A nanobody against a cupin domain, mutation by mutation

The starting design is a nanobody that sits against a patch of loops on its target, a cupin type-2 domain-containing protein, using all three CDRs and part of its framework. Nothing here was measured: every structure and outcome comes from a prediction.

Target: MSTSATISIVSPAQFDQGTAQTPGCERRAAIAPELNIASAIWGGLFEVGPGSQTGVHHHGEQETIAYVLSGICEIRWGERGETVAKARTGDFIHVPAFLLHMEINPSKQEPFRWVVVRSTATPVVINLPDDAWPTLAVRS

Starting nanobody: QVQLQESGGGLVQAGGSLRLSCAASGNTDIIYIIGWYRQAPGKEREFVAAIARDGKTAYADSVKGRFTISRDNAKNTVYLQMNSLKPEDTAVYYCASASGEYWGQGTQVTVSS

This is the structural model for those sequences.
């Protein structure tokens, strides 16, 4: 089975609207099978609203690269969520396969937005319960 | 340091059951979440199930309803009960900690048709 290779340019109006996410978070696919683009990798936009967070999760075998478009995101990982770093506009982020992590938007006013690329064609999100880690410190 | 050791793999007919064990030793107080992963020949390693020390669990869609993860905190051991096994479940099964730092050596599960 073969098709002619082409370049796909996807405008924001064409992004897929409906990848279910944690409340307060939105993921919109741009380079994905549901847009009839055959690709070994996935690409889209992710937003974490003010005061919102993801759950504790990983992406299975997928590695993730992100580039921060706007805002600040606190990322937690480690055996108990004890490792913390902040990413901000202009930063690149790499998340290894199988590593449990969570993202927190510390701003009460501004969304955190990034471009997300995943190493396989269909997004994988494996969620644990939101309180799977024993304690999450509040950051100022 | 923490060591993880899998056991319980083997050959089983389709429709059968196996129970895998993941025993943790060493400084196990630092380990909160243990997960099971599997890798078939020529395929990428995939998530199967995870359990936190307080008993909360998560499962891959492909195993929900067939596999059950449990833990015995007194023995520092996590179990994967695998029922209704299919040839597609054939793989090396690994246990690992949440950080990805501690992995077991793997145990082979082979499901014959």
């Amino acid at each position: 089975m073969s098709t002619s290779a082409t370049i796909s340019i996807v405008s924001p109006a064409q992004f897929d609207q409906g990848t279910a996410q944690t409340p307060g978070c939105e993921r919109r696919a741009a380079i994905a099978p549901e847009l009839n683009i055959a690709s070994a990798i996935w690409g889209g936009l992710f937003e974490v609203g003010p005061g919102s967070q993801t759950g504790v999760h990983h992406h299975g075998e997928q590695e993730t690269i992100a580039y921060v478009l706007s805002g600040i995101c606190e990322i937690r990982w480690g055996e108990r969520g004890e490792t913390v770093a902040k990413a901000r506009t202009g930063d690149f982020i790499h998340v290894p396969a199988f590593l449990l992590h969570m993202e927190i938007n510390p701003s009460k006013q501004e969304p955190f937005r990034w471009v997300v690329v995943r190493s396989t064609a269909t997004p994988v999100v494996i969620n644990l319960p939101d309180d799977a880690w024993p304690t999450l410190a509040v950051r100022s | 340091q923490v060591q993880l050791q899998e056991s319980g793999g083997g050959l089983v007919q389709a429709g059968g059951s196996l129970r895998l064990s993941c025993a943790a030793s060493g400084n196990t107080d630092i380990i909160y979440i243990i997960g099971w992963y599997r890798q078939a020949p020529g395929k990428e390693r995939e998530f199967v199930a995870a359990i936190a020390r307080d008993g909360k669990t998560a499962y891959a869609d492909s195993v929900k309803g067939r596999f059950t993860i449990s833990r015995d905190n007194a023995k520092n051991t996590v179990y994967l009960q695998m029922n209704s096994l299919k040839p597609e479940d054939t793989a090396v099964y690994y246990c690992a900690s949440a950080s990805g730092e501690y992995w077991g050596q793997g145990t082979q599960v082979t499901v014959s048709s």

Numbering is sequential along each chain, with no antibody scheme. In CDR3, Ser97, Ala98 and Ser99 hydrogen-bond to target Glu79. In CDR1, Tyr32 rests against target Arg80 and Pro134, and Ile33 against target Leu100 and Leu128. Framework residues Tyr37, Arg45 and Trp103 gather around target Phe98. Each mutant is built from the running best, initially this design, and compared with it.

The first mutant carries p.Ile31Gly in CDR1, and the predicted effect is negative. Ile31 only grazes target Glu79, yet with glycine the nanobody cannot be placed confidently. So faint a contact explains little; glycine may make the loop too flexible.

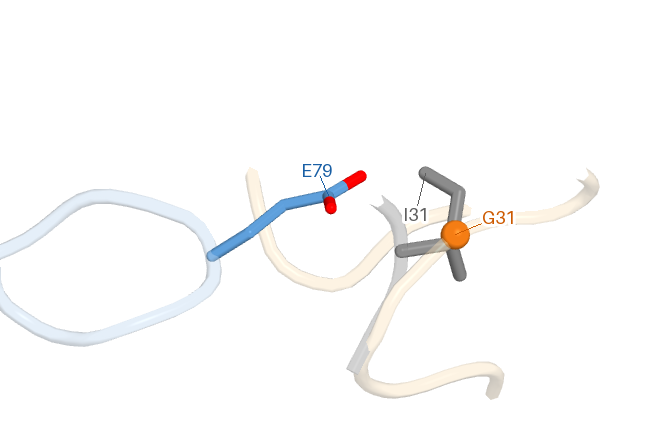
The p.Ile31Gly mutation near target Glu79, with the old side chain gray, the new one orange and the target blue. Throughout, dashed lines are the polar contacts of just the one model drawn; the description keeps to bonds found in a majority of the models.

Pairing p.Ile30Leu in CDR1 with p.Ser99Arg in CDR3 sends computed binding sharply down. Ile30 brushes target Glu79 and Arg80, while Ser99 hydrogen-bonds to Glu79 through both backbone and side chain. No reliable pose remains. Arginine may be too bulky here despite its complementary charge, though the two mutations cannot be separated.

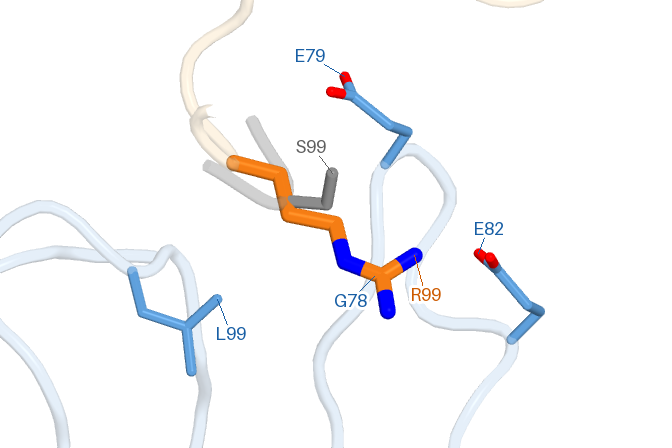
The p.Ser99Arg mutation with target Gly78, Glu79, Glu82 and Leu99.

The combination of p.Ile30Val and p.Asp54Glu is predicted to weaken binding. Ile30 is peripheral and Asp54, in CDR2, has no steady partner, so the contacts do not explain why the placement becomes uncertain.

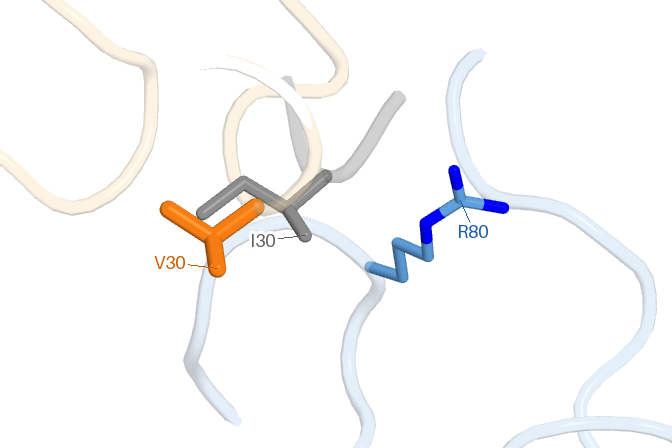
The p.Ile30Val mutation beside target Arg80.

With p.Tyr32Arg, computed binding goes down, and no convincing complex forms. Tyrosine offers target Arg80 and Pro134 a flat aromatic face. Arginine removes it and would put positive charge beside Arg80, probably a poorer match.

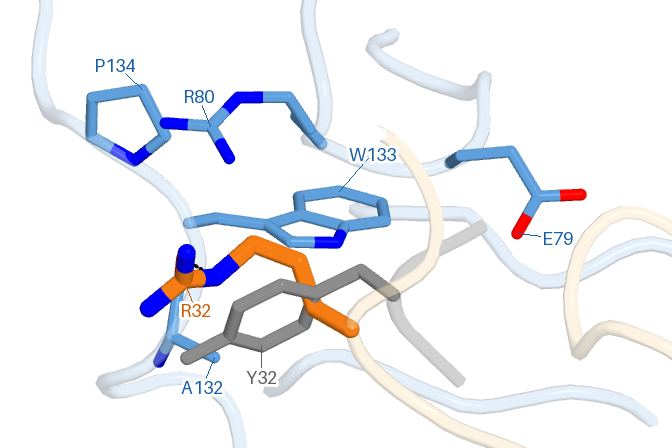
The p.Tyr32Arg mutation among target Glu79, Arg80, Ala132, Trp133 and Pro134.

For p.Ile30Val with p.Ile31Val, the predicted effect is negative. Both isoleucines lightly touch target Glu79, and shortening them leaves the pose in doubt. Their bulk may help shape CDR1, but the contacts offer no clear cause.

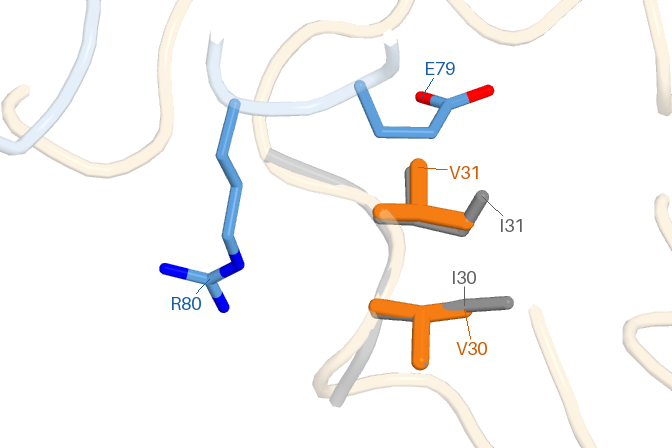
The p.Ile30Val and p.Ile31Val mutations near target Glu79 and Arg80.

The next mutant combines p.Lys56Asn in CDR2 with p.Tyr102Met in CDR3, and computed binding falls. Lys56 forms a salt bridge with target Asp131, whereas Tyr102 only skims target Glu79. Neutral asparagine cannot keep that charge pair, which may be partly why the mutant has no dependable placement.

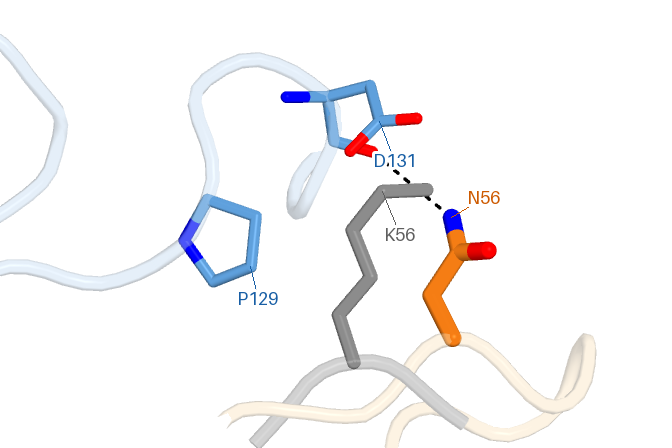
The p.Lys56Asn mutation with target Pro129 and Asp131.

Together, p.Ala58Val in CDR2 and p.Ala98Ser in CDR3 are predicted to weaken binding. Ala58 lies against target Leu128. Ala98 nestles against target Leu100, its backbone hydrogen-bonded to that residue and to Glu79. The mutant's pose is unresolved; a hydroxyl may be unwelcome beside Leu100, though either mutation could be responsible.

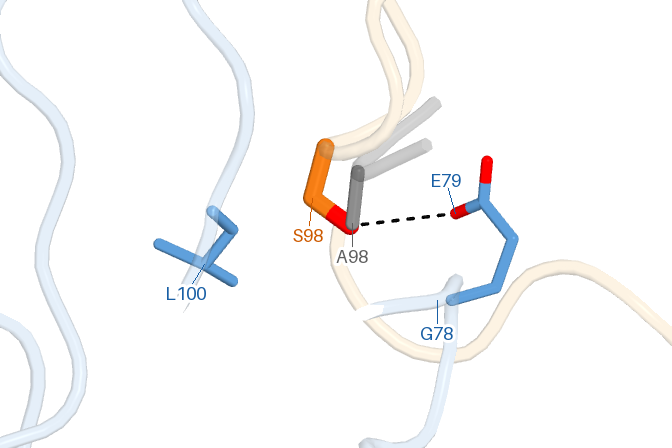
The p.Ala98Ser mutation with target Gly78, Glu79 and Leu100.

The single mutation p.Ile33His has a negative predicted effect. Ile33 spans target Leu100 and Leu128, and with histidine there is no confident fit. A polar ring probably suits these greasy side chains less well.

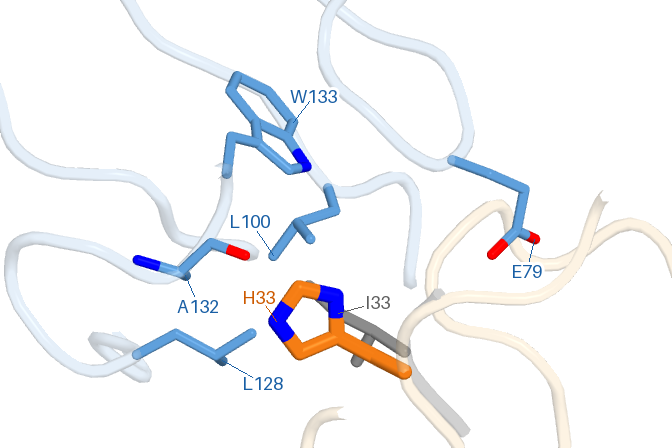
The p.Ile33His mutation among target Glu79, Leu100, Leu128, Ala132 and Trp133.

With p.Asp29Tyr in CDR1, computed binding drops. Asp29 hydrogen-bonds to target Arg80 through its backbone, which tyrosine could also do in principle. Yet the pose becomes unreliable, perhaps because the large ring disturbs the loop.

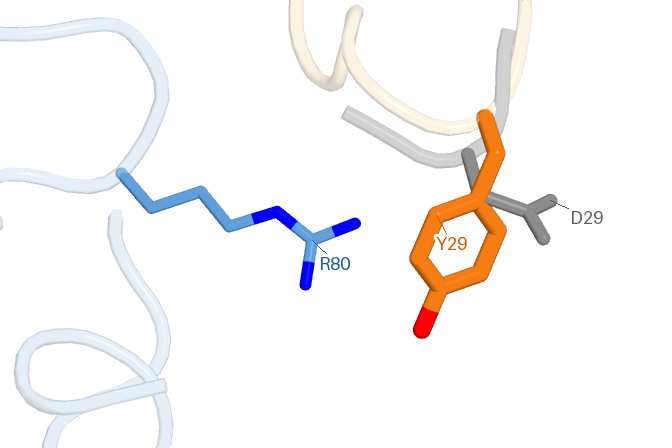
The p.Asp29Tyr mutation beside target Arg80.

Combining p.Asp29Arg in CDR1 with p.Ala52Ile in CDR2 is predicted to strengthen binding, and this becomes the running best. Arg29 keeps the backbone bond to target Arg80. Where Ala52 scarcely reaches target Ala132, Ile52 sits against both it and Pro129. The nanobody's Tyr32 gains a backbone bond to target Glu79, while its Ala58 loses close contact with target Leu128. Added nonpolar contact is a plausible cause, although neither mutation is tested alone.

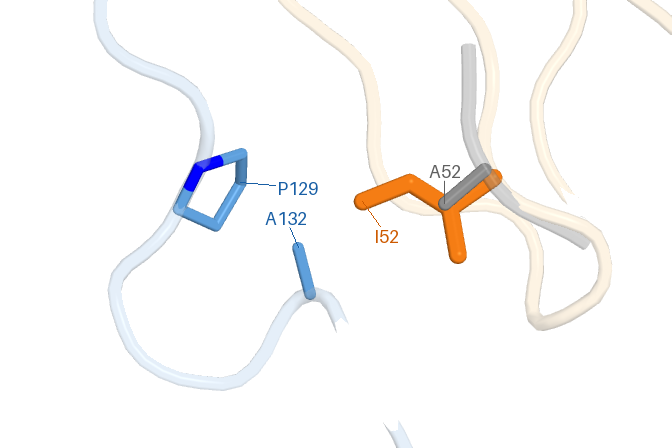
The p.Ala52Ile mutation with target Pro129 and Ala132.

On that design, p.Arg29Asp with p.Tyr32Lys has a strongly negative predicted effect. Tyr32 had been lying against target Arg80, Trp133 and Pro134, and now no trustworthy pose emerges. Since aspartate at position 29 supports the same backbone bond in the starting design, losing the aromatic ring is the likelier cause.

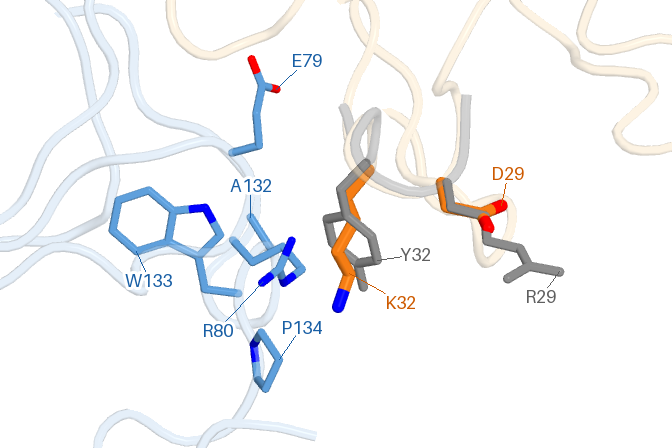
The p.Tyr32Lys and p.Arg29Asp mutations with target Glu79, Arg80, Ala132, Trp133 and Pro134.

For p.Thr28Val in CDR1 plus p.Ala58Val, computed binding goes down. Position 28 has no steady contact either way. Val58 meets target Leu128 and Pro129 more fully than alanine does, but the nanobody's Phe47 loses contact with target His58, and its Lys56 with target Pro129. The extra bulk may gain locally at the expense of the wider fit.

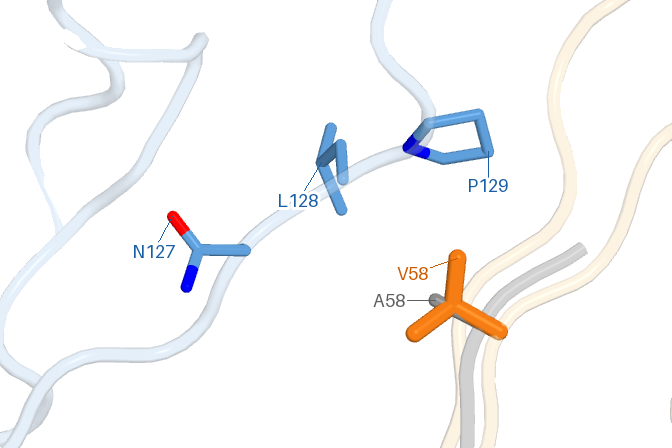
The p.Ala58Val mutation with target Asn127, Leu128 and Pro129.

The mutant carrying p.Arg29Asp and, in CDR3, p.Glu101Gln has a positive predicted effect and becomes the running best. Restored Asp29 keeps the backbone bond to target Arg80, while the nanobody's Tyr32 loses its bond to target Glu79. Neither residue at position 101 makes steady contact, so the contacts do not explain the gain. Removing a negative charge from the loop that holds Glu79 might help.

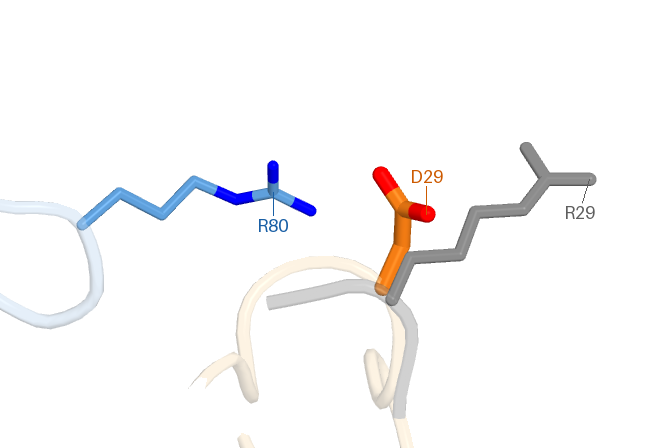
The p.Arg29Asp mutation beside target Arg80.

Next, p.Ile30Val with p.Ile52Asp is predicted to weaken binding greatly. Ile30 is still marginal, but Ile52 covers target Pro129 and Ala132, and the mutant cannot be positioned with confidence. Burying a carboxylate against that nonpolar surface is probably costly, though Val30 may contribute.

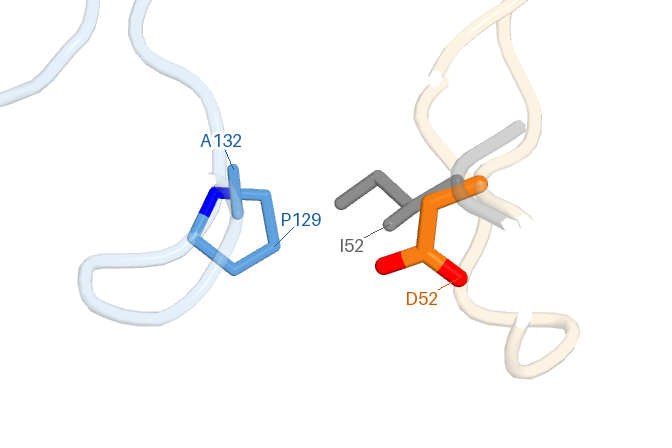
The p.Ile52Asp mutation with target Pro129 and Ala132.

When p.Tyr32Arg is made on the running best, computed binding goes down. Arg32 keeps contact with target Arg80 and Pro134 and adds a hydrogen bond to the backbone of target Ala132. The nanobody's Ile31 settles against target Glu79, but its Asp54 comes close to target Asp131. That repulsion and the missing ring may outweigh the new contacts.

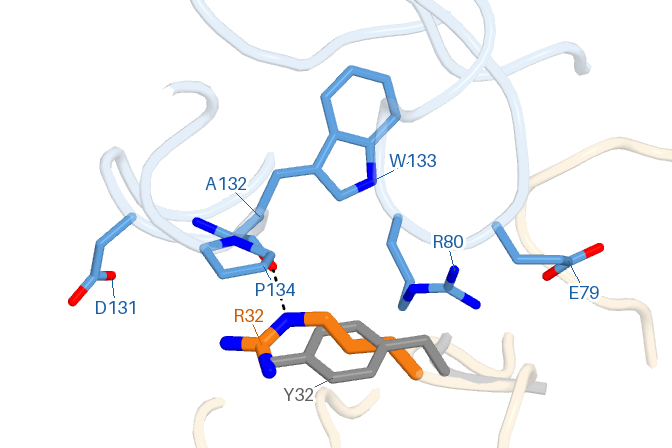
The p.Tyr32Arg mutation among target Glu79, Arg80, Asp131, Ala132, Trp133 and Pro134.

With p.Ile31Thr, computed binding goes up, and the mutation is kept. Isoleucine's light touch on target Glu79 gives way to no steady contact. Elsewhere, the nanobody's Tyr37 gains a hydrogen bond to target His58, Ala98 replaces Ser99 in pressing against target Glu79, and Asp29 loses its bond to target Arg80. The benefit seems indirect: threonine is more polar than isoleucine but, unlike glycine, keeps a branched side chain that may steady the loop.

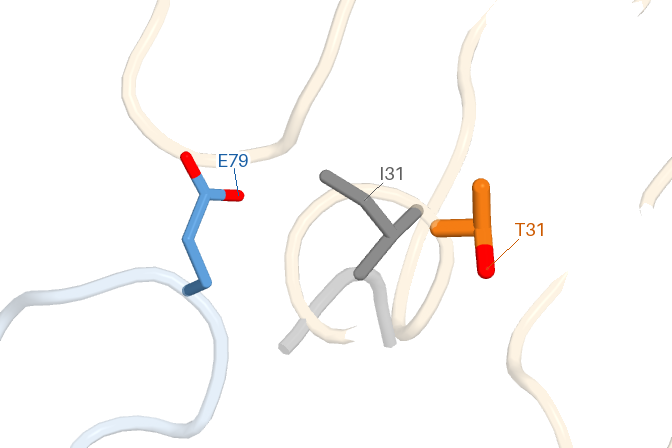
The p.Ile31Thr mutation near target Glu79.

This mutant is the best overall, differing from the start by p.Ile31Thr, p.Ala52Ile and p.Glu101Gln. Its predicted binding is far better than the starting design's, and its interface is modelled with confidence.

Final nanobody: QVQLQESGGGLVQAGGSLRLSCAASGNTDITYIIGWYRQAPGKEREFVAAIIRDGKTAYADSVKGRFTISRDNAKNTVYLQMNSLKPEDTAVYYCASASGQYWGQGTQVTVSS

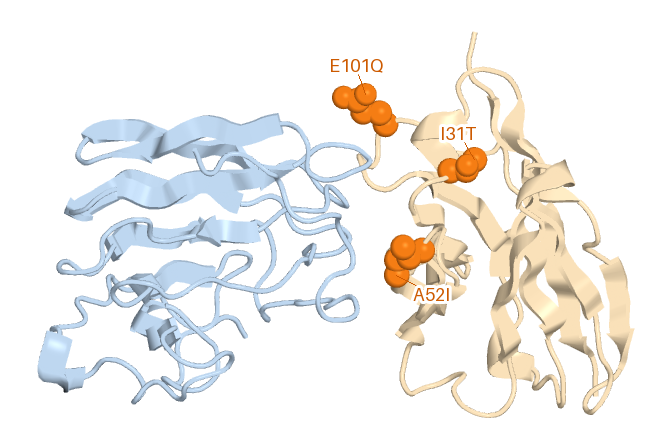
The final complex, with the target pale blue, the nanobody pale orange and side chains that differ from the start as orange spheres.

Against this target, the predictions favor small residues at nanobody positions 97 to 99, hydrogen-bonding to target Glu79 and the backbone of Leu100. They favor an aromatic ring at 32 against target Arg80, Trp133 and Pro134, an aliphatic side chain at 33 for target Leu100 and Leu128, and probably another at 52 for target Pro129 and Ala132. Threonine is the best residue tried at 31. The favored design also keeps Lys56 paired with target Asp131, Arg45 paired with target Glu61, and Tyr37, Arg45 and Trp103 around target Phe98, although these framework positions are never varied.

The predictions disfavor nanobody tyrosine at 29, glycine at 31, positive charge at 32 and histidine at 33. Paired mutations warn, less directly, against an acid at 52, extra bulk at 58, 98 or 99, and replacing Ile30 or Lys56.